# Nanobody substitutions against a Spirosoma LytTR family regulator

The target is a LytTR family transcriptional regulator from Spirosoma.

Target sequence, possibly a single domain: MTSASAPNAIKLPSISDPVAIDFITYLEGYGNYTRVYQQAKSTPLVISQTLKWFEDQLPAFIRTHKSMMVNPSYVATISQGDDARTIRLKLVDGSWISVSRRRADLVRGKLTTLRR

Starting nanobody binder, numbered sequentially rather than by an antibody scheme: QVQLQESGGGLVQPGGSLTLSCAASGYDYIITIMGWFRQAPGKENEGVAAISISSDITTYADSVKGRFTISRDNAKDTVYLRMNSLKPEDTAIYYCASLVRHRNSFLRKQYWGQGTQVTVSS

The two are predicted to dock like this:
Amino acid sequence: MTSASAPNAIKLPSISDPVAIDFITYLEGYGNYTRVYQQAKSTPLVISQTLKWFEDQLPAFIRTHKSMMVNPSYVATISQGDDARTIRLKLVDGSWISVSRRRADLVRGKLTTLRR
Amino acid sequence: QVQLQESGGGLVQPGGSLTLSCAASGYDYIITIMGWFRQAPGKENEGVAAISISSDITTYADSVKGRFTISRDNAKDTVYLRMNSLKPEDTAIYYCASLVRHRNSFLRKQYWGQGTQVTVSS
Repeated sequence: MTSASAPNAIKLPSISDPVAIDFITYLEGYGNYTRVYQQAKSTPLVISQTLKWFEDQLPAFIRTHKSMMVNPSYVATISQGDDARTIRLKLVDGSWISVSRRRADLVRGKLTTLRR
Repeated sequence: QVQLQESGGGLVQPGGSLTLSCAASGYDYIITIMGWFRQAPGKENEGVAAISISSDITTYADSVKGRFTISRDNAKDTVYLRMNSLKPEDTAIYYCASLVRHRNSFLRKQYWGQGTQVTVSS
């Protein structure tokens, strides 16, 4: 009973239970705080850590914007605007994720890489 | 493509129990998460419970934690939602959902069932 581990969880400040990474859909930076959105949760967690701190903790996630980081496992659509660097992402739950122009090529590249 | 078929909904008195089931079928898919959402009249669709297929970790909406249990069978393509201590506010259409990775695609797709009505009324 005690040999199992929870390898896909992150311990967050002021949150008693580890948070399952598989259920984190995206993160939104707001000043010195980050909102952590999760599957099956109607209200995001508000954590007193920067988006950069999360970026260091969640290497599989993609930083799309100075204030946005996405779990690529929830990305449904890449929507392109008037030019190649005007893109947004739509998650499977309908949320829109901003992508800064300077990150557009990197984000597109990371998302179009097939899982191997 | 993936098809989801829910069953188990119905009318129940407050304090009662129901178990919903959802069977997935189709071809050329890998399900990564299965879960349940619900929509009450006049309200937005909300998540209820989900289970990660690779890790068996579960998550629940705060309003149902301790009363509802999500589980799956050995095949990974059928999930159950055991609902105990039902309340009138649990009245909603319950939708099964599966998050799917198709082979050779970097994009994810969420498939939805047709929904099953759960009504909690005296």

Every structure and binding outcome here is a computed prediction, and none has been measured.

## Trial 1

The starting nanobody is the first working design, the best so far against which a variant is judged. Taken together, Ala50 to Phe in CDR2 and Leu99 to Pro and Leu107 to Phe in CDR3 are predicted to leave binding about as tight as before.

The larger binder side chains reach further: Phe50 adds target Gln39 and Ala40, and Phe107 adds target Ile78. Pro99, however, gives up target Tyr74, and binder Ala61 loses its backbone hydrogen bond with target Ala40. Gains and losses may cancel, and none of the substitutions is kept.

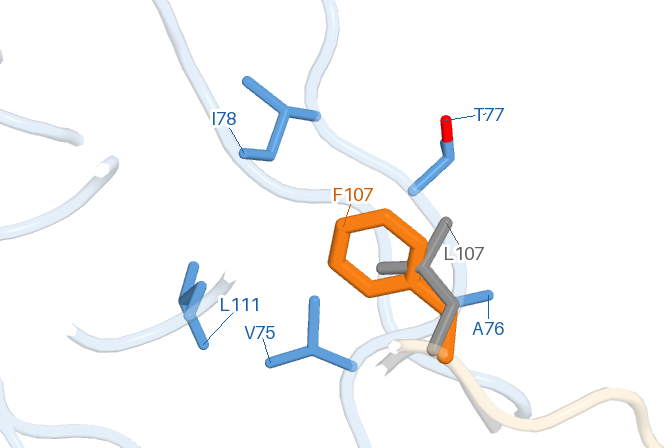
Leu107 to Phe near target Val75, Ala76 and Ile78, with the old side chain gray, the new one orange and target residues blue. Here and below, any dashes link polar atoms that lie close in one sampled model; the description keeps to bonds found in a majority of the models.

## Trial 2

With Leu99 to Tyr in CDR3, the modelled complex is likely far looser than with the working design.

Tyrosine keeps leucine's contacts with target Tyr74 and Val92 and adds a hydrogen bond to target Gln39, while binder Ala61 loses its backbone bond. The contacts hardly explain so large a drop, though the bulky polar ring may fit poorly. Leu99 stays.

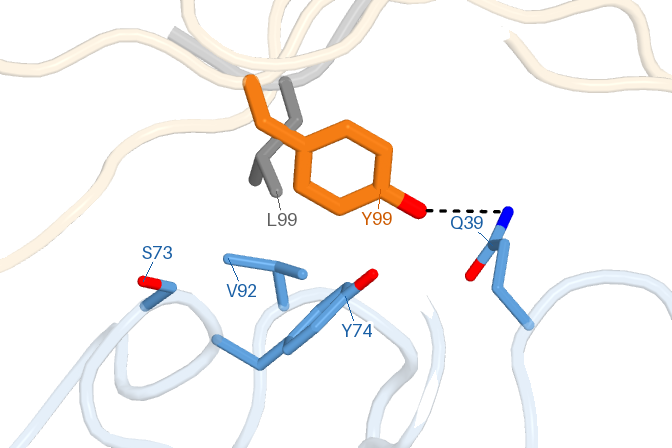
Leu99 to Tyr among target Gln39, Ser73, Tyr74 and Val92.

## Trial 3

Checked in silico, Ser52 to Gly in CDR2 with Ser105 to Asn and Leu107 to Glu in CDR3 looks like a large downgrade.

Glycine has no side chain to replace serine's hydrogen bond to target Asp22 or its packing against target Phe23. Glu107 puts a charge where leucine covered the nonpolar target Val75 and Ala76, and Asn105 only grazes target Arg115. Binder Asp62 also loses its salt bridge with target Lys41. The blame cannot be apportioned, and the set is dropped.

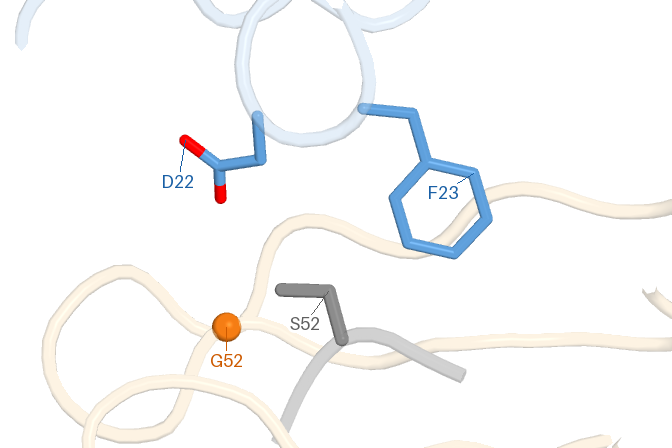
Ser52 to Gly beside target Asp22 and Phe23.

## Trial 4

The CDR1 variant Ile33 to Trp is predicted to be strongly affinity-lowering.

Isoleucine rests against target Phe23 and Tyr74. Tryptophan spreads over target Asp22, Phe23 and Gln39 and hydrogen-bonds to Tyr74, but the binder's Leu99, Phe106 and Leu107 each lose some packing. The large ring may make its own contacts at the expense of CDR3, and Ile33 is retained.

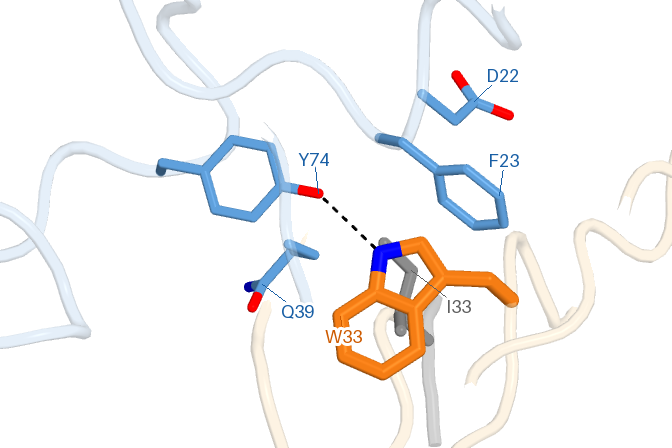
Ile33 to Trp among target Asp22, Phe23, Gln39 and Tyr74.

## Trial 5

Taken alone, the CDR3 variant Gln110 to Phe may well bind more tightly than the working design, according to the prediction.

Glutamine lies against target Val92, whereas phenylalanine also engages target Tyr74, a pairing that plausibly suits a nonpolar ring. The whole binder shifts: its framework Phe37 meets target Gln39 and Val92, Ile33 trades target Tyr74 for Asp22, and Ser52 loses its hydrogen bond to that aspartate. Some benefit may come from this repositioning. Phe110 enters the working design.

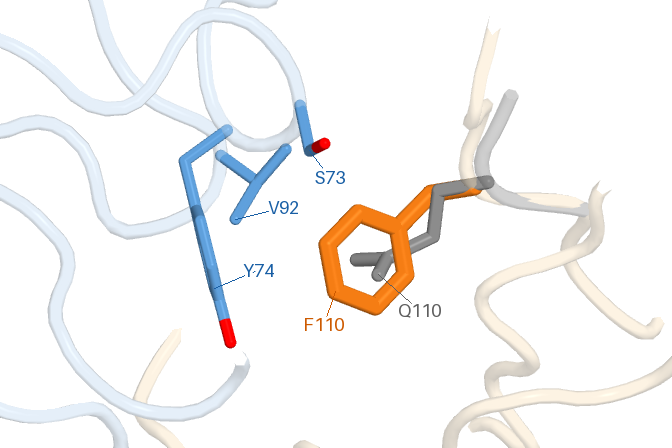
Gln110 to Phe near target Ser73, Tyr74 and Val92, with the old binder laid onto the new pose.

## Trial 6

The complex bearing Ser52 to Asp in CDR2 is predicted to be tighter than with the working design.

Aspartate keeps serine's contact with target Phe23 and adds target Ala20, although it brings a negative charge close to target Asp22. Binder Arg108 now packs against Asp22, while binder Ser54 and Tyr60 lose hydrogen bonds. The added packing may outweigh these costs, but the contacts give no clean explanation. Asp52 is carried forward.

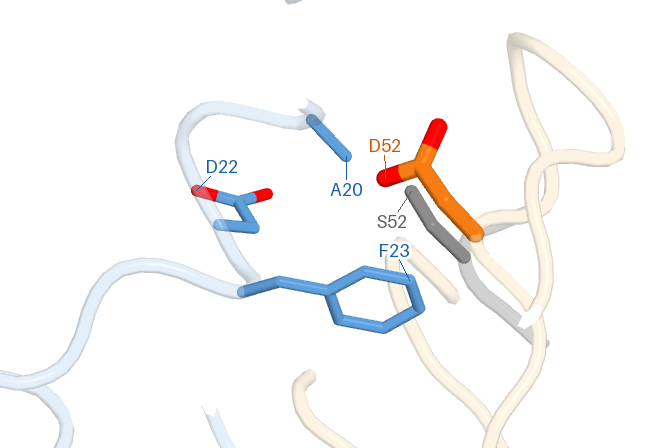
Ser52 to Asp beside target Ala20, Asp22 and Phe23.

## Trial 7

Checked in silico, Thr58 to Gln in CDR2 looks like a wash.

Either side chain only brushes target Phe23, so there is probably little to gain or lose. Thr58 stays.

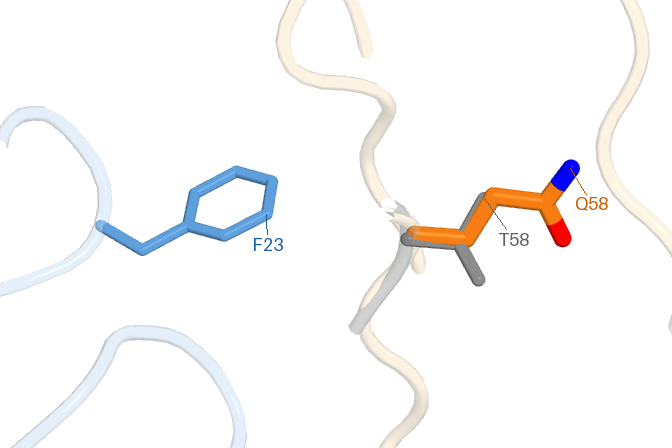
Thr58 to Gln near target Phe23.

## Trial 8

The CDR3 variant Arg108 to Ala is computed to be affinity-lowering.

Arginine lies against target Asp22 and forms a salt bridge with it. Alanine does neither, offering a backbone hydrogen bond to target Ser73 instead. Binder Leu107 gains target Pro72 and Ser73, while Phe110 loses its contact with that serine. These exchanges apparently fail to repay the lost grip on Asp22, and the substitution is set aside.

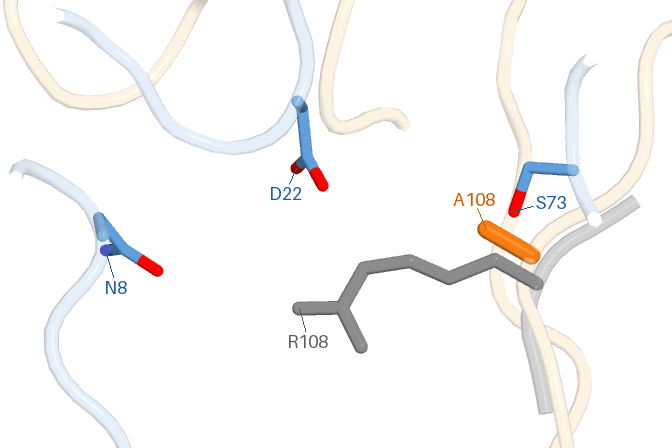
Arg108 to Ala with target Asn8, Asp22 and Ser73.

## Trial 9

Taken together, Ser54 to Lys in CDR2 and Ser105 to Phe and Arg108 to Ala in CDR3 give a variant expected to bind less tightly than the working design.

Lys54 settles against target Asn8, but Phe105 finds no lasting partner. Target Asp22 again loses its salt bridge, along with a hydrogen bond from binder Thr32. The resemblance to trial 8 suggests the same cause, and the working design is unchanged.

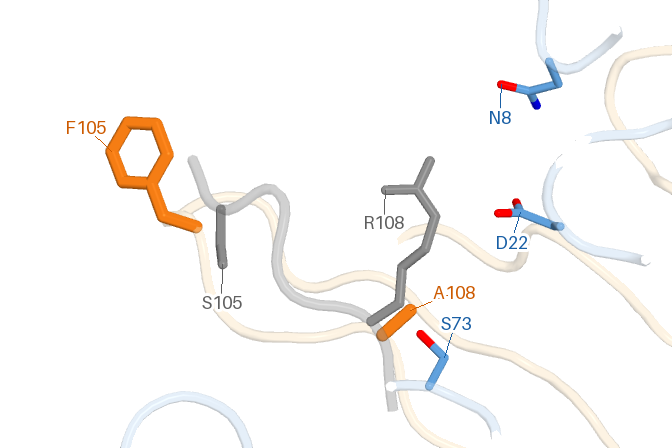
Arg108 to Ala and Ser105 to Phe with target Asn8, Asp22 and Ser73.

## Trial 10

With Ser55 to Asp in CDR2 and Leu99 to Ala and Arg108 to Trp in CDR3, the predicted complex is likely far looser than with the working design.

No reliable binding arrangement emerges, so the new contacts are unknown. Beforehand, binder Leu99 and Arg108 both lie against target Asp22, while Ser55 only skims target Ala20. Shrinking the leucine while removing the arginine's charge may undermine that patch. The set is discarded.

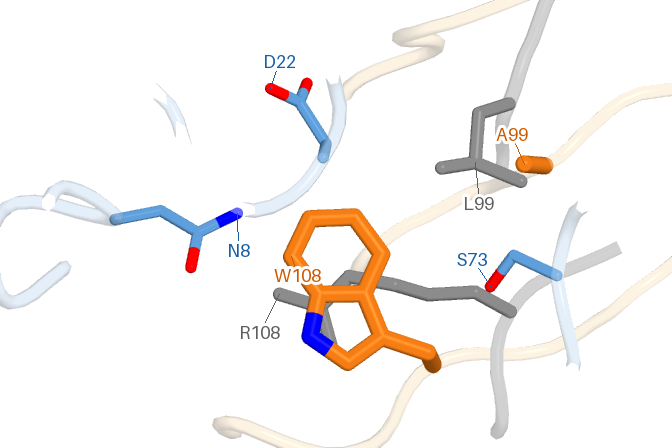
Arg108 to Trp and Leu99 to Ala with target Asn8, Asp22 and Ser73.

## Trial 11

Checked in silico, Ala50 to Ser and Ile51 to Pro in CDR2 with Arg108 to Pro in CDR3 look like a severe downgrade.

This variant cannot be placed on the target with confidence either. It removes the arginine that pairs with target Asp22 and makes a contact with target Phe23 more polar. Proline restricts the backbone and lacks an amide hydrogen, so it could also distort either loop. Nothing is carried forward.

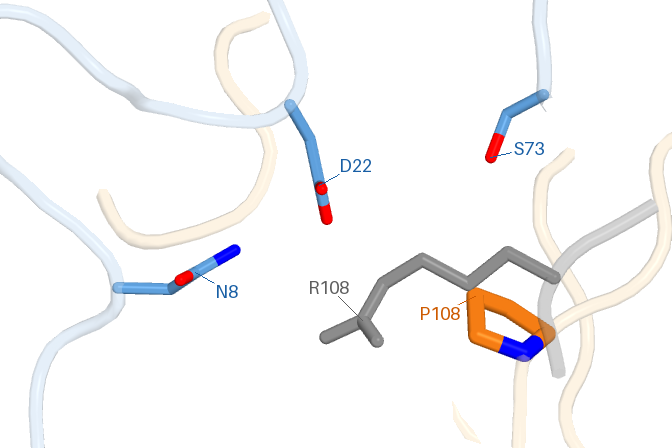
Arg108 to Pro near target Asn8, Asp22 and Ser73, with the variant laid onto the earlier design's pose.

## Trial 12

The CDR3 variant Phe110 to Thr is predicted to be sharply affinity-lowering.

Phenylalanine spans target Ser73, Tyr74 and Val92. With the small, polar threonine, the binder finds no convincing placement. Like trial 5, this isolates position 110 and suggests that its ring anchors the interface. Phe110 stays.

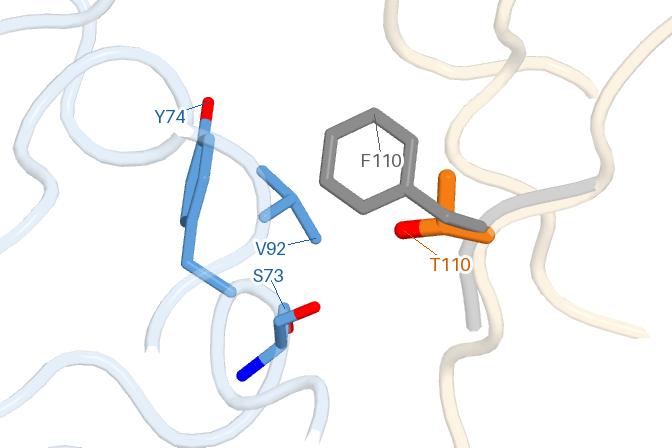
Phe110 to Thr near target Ser73, Tyr74 and Val92, with the variant laid onto the earlier design's pose.

## Trial 13

Taken alone, the CDR2 variant Ile57 to Val may well bind less tightly than the working design, as modelled.

Isoleucine touches target Ala20 and Phe23, but valine, one carbon smaller, holds only Phe23. Both are nonpolar and branched, so reach is the likely difference. Ile57 is retained.

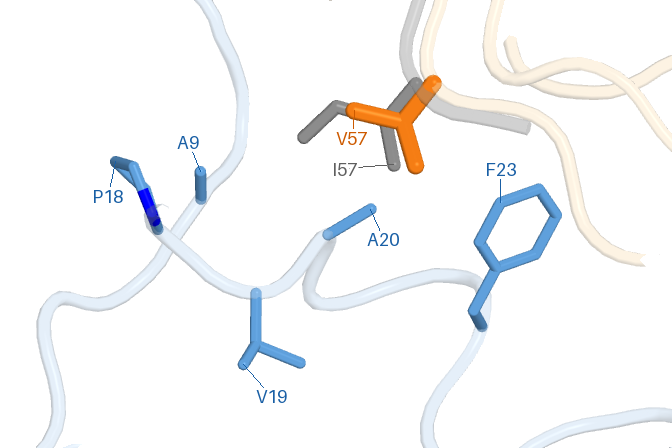
Ile57 to Val near target Val19, Ala20 and Phe23.

## Trial 14

With Thr32 to Arg in CDR1 and Arg108 to Ala and Lys109 to Thr in CDR3, the computed complex is likely tighter than with the working design.

Arg32 replaces threonine's hydrogen bond to target Asp22 with packing and a salt bridge. Ala108 again makes a backbone hydrogen bond to target Ser73, and binder Leu107 gains target Pro72 and Ser73. Binder Tyr60 recovers its backbone bond to target Lys41, while position 109 has no stable contact before or after.

Arg108 to Ala is unfavorable alone, so a reasonable inference is that Arg32 takes over at target Asp22 and lets CDR3 profit from its new contacts. A contribution from Thr109 cannot be excluded. All three substitutions join the working design.

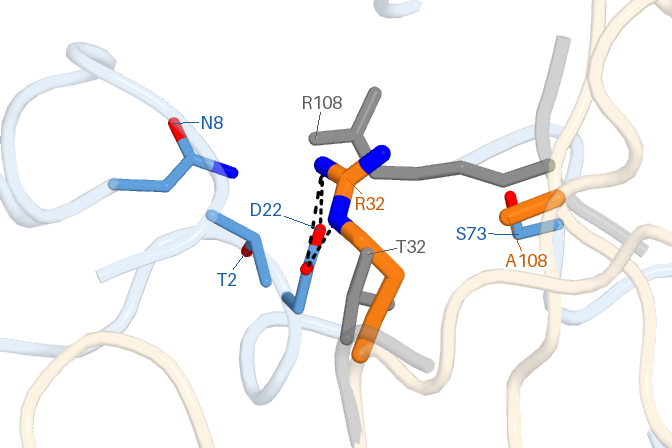
Arg108 to Ala and Thr32 to Arg with target Asn8, Asp22 and Ser73.

## Trial 15

Checked in silico, Arg32 to Leu in CDR1, Ser54 to Lys in CDR2 and Phe110 to Leu in CDR3 together look like a major downgrade.

Leu32 scarcely reaches target Asp22, and Leu110 keeps target Val92 but loses Tyr74. Lys54 hydrogen-bonds to the backbone of target Ala6, where serine used Asn8. Thinner contact at both Asp22 and Tyr74 is a plausible cause, though no substitution is isolated. None is kept.

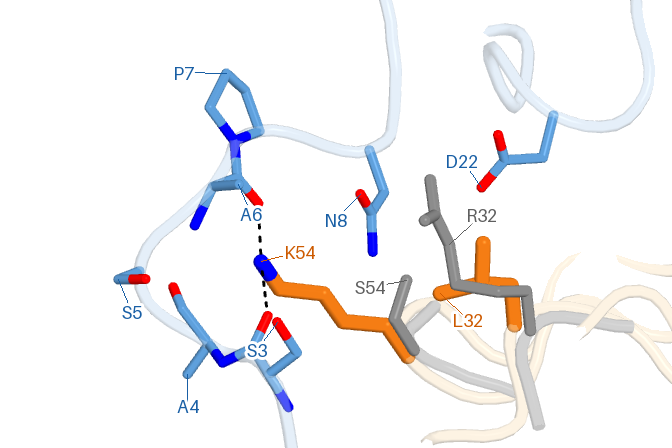
Ser54 to Lys and Arg32 to Leu near target Ala6, Asn8 and Asp22.

## Trial 16

The CDR1 variant Arg32 to Tyr is predicted to be affinity-preserving.

Tyrosine gives up the salt bridge but still lies against target Asp22. This refines the reading of trial 14: covering Asp22 may matter more than pairing with its charge. Arg32 remains in the working design.

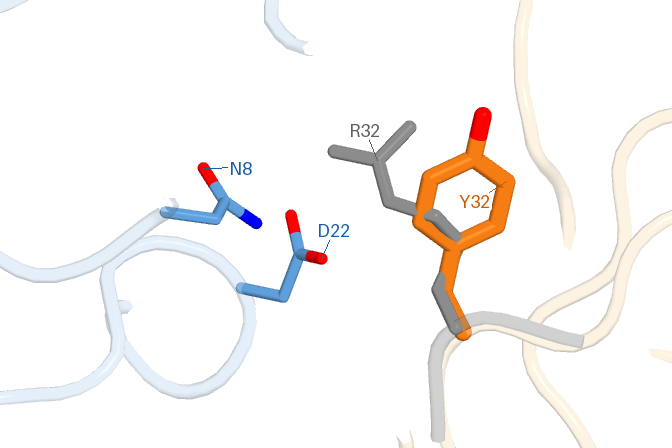
Arg32 to Tyr beside target Asn8 and Asp22.

## Trial 17

The complex bearing Thr59 to Glu in CDR2 is expected to be looser than with the working design.

Both residues contact target Phe23. Glutamate gains a salt bridge with target Lys41 but forfeits threonine's hydrogen bond to the backbone of target Gln39, and binder Phe37 also parts from Gln39. Charged groups are costly to pull out of water, so the new pair may not cover those losses. Thr59 stays.

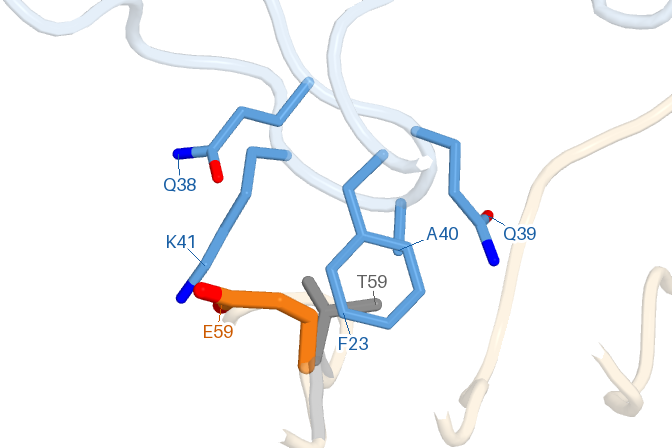
Thr59 to Glu near target Phe23, Gln39 and Lys41.

## Trial 18

Taken alone, the CDR2 variant Ala50 to Leu is predicted to bind less tightly than the working design.

Leucine keeps target Phe23 and adds Gln39, and binder Asp62 gains a hydrogen bond to target Ser42, so the contacts do not explain the decline. Size alone is a doubtful explanation, since phenylalanine is tolerated here in trial 1, albeit with other substitutions and before the pose shifts. Ala50 is retained.

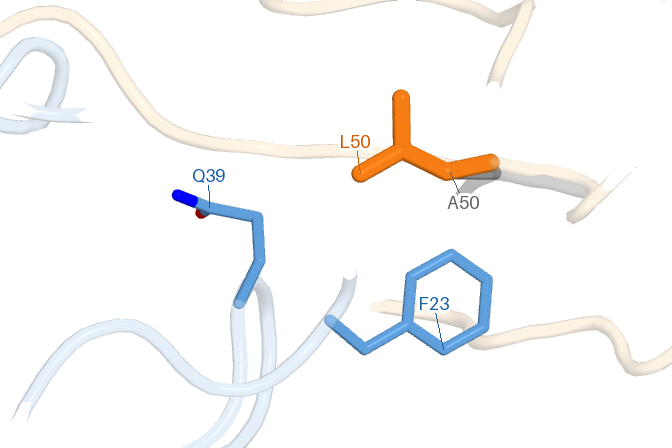
Ala50 to Leu beside target Phe23 and Gln39.

## Trial 19

Checked in silico, Asp56 to Gly in CDR2 looks like neither an upgrade nor a downgrade.

Neither residue makes lasting contact with the target, which probably explains the indifference. The working design stands.

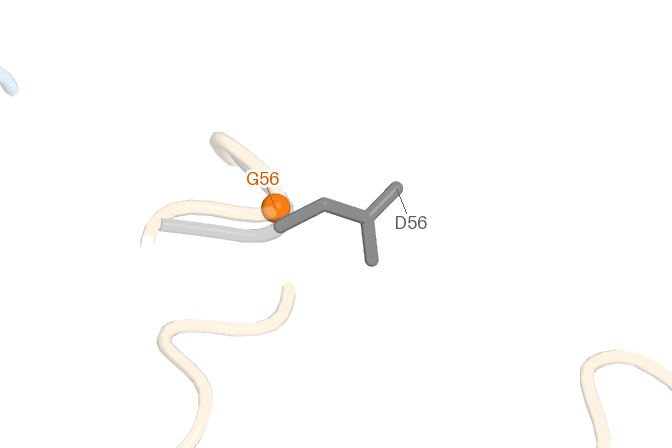
Asp56 to Gly, with no target residue close enough to be drawn.

## The final design and what the target wants

The best design overall comes from trial 14 and carries Thr32 to Arg, Ser52 to Asp, Arg108 to Ala, Lys109 to Thr and Gln110 to Phe. It is predicted to bind far better than the starting nanobody, with a confidently modelled interface.

Final sequence: QVQLQESGGGLVQPGGSLTLSCAASGYDYIIRIMGWFRQAPGKENEGVAAIDISSDITTYADSVKGRFTISRDNAKDTVYLRMNSLKPEDTAIYYCASLVRHRNSFLATFYWGQGTQVTVSS

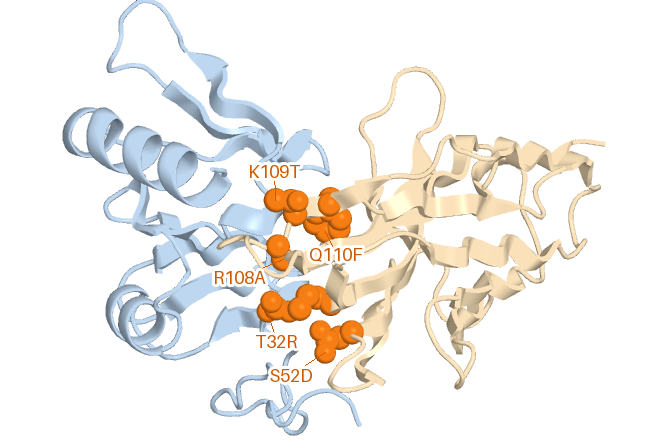
The whole final complex, with the target pale blue, the binder pale orange and side chains that differ from the start as orange spheres.

The predictions favor an aromatic ring at binder position 110, spanning target Tyr74 and Val92, with framework Phe37 and Trp112 also against that valine. Around target Phe23 they favor a close fit from binder Ile33, Ala50, Asp52, Ile57 and Thr59. Position 57 appears to need the reach to meet target Ala20, and position 59 a hydrogen bond to the backbone of target Gln39.

They also favor a large side chain against target Asp22, with arginine or tyrosine at binder position 32 serving about equally. With that in place, binder Leu107 and Ala108 can settle beside target Pro72 and Ser73.

The predictions argue against uncovering target Asp22, shrinking binder Phe110 or Ile57, and introducing Trp33, Leu50, Glu59 or Tyr99. Each of those last four gains a new contact yet lowers predicted affinity, so a substitution is best judged by its effect on the whole interface.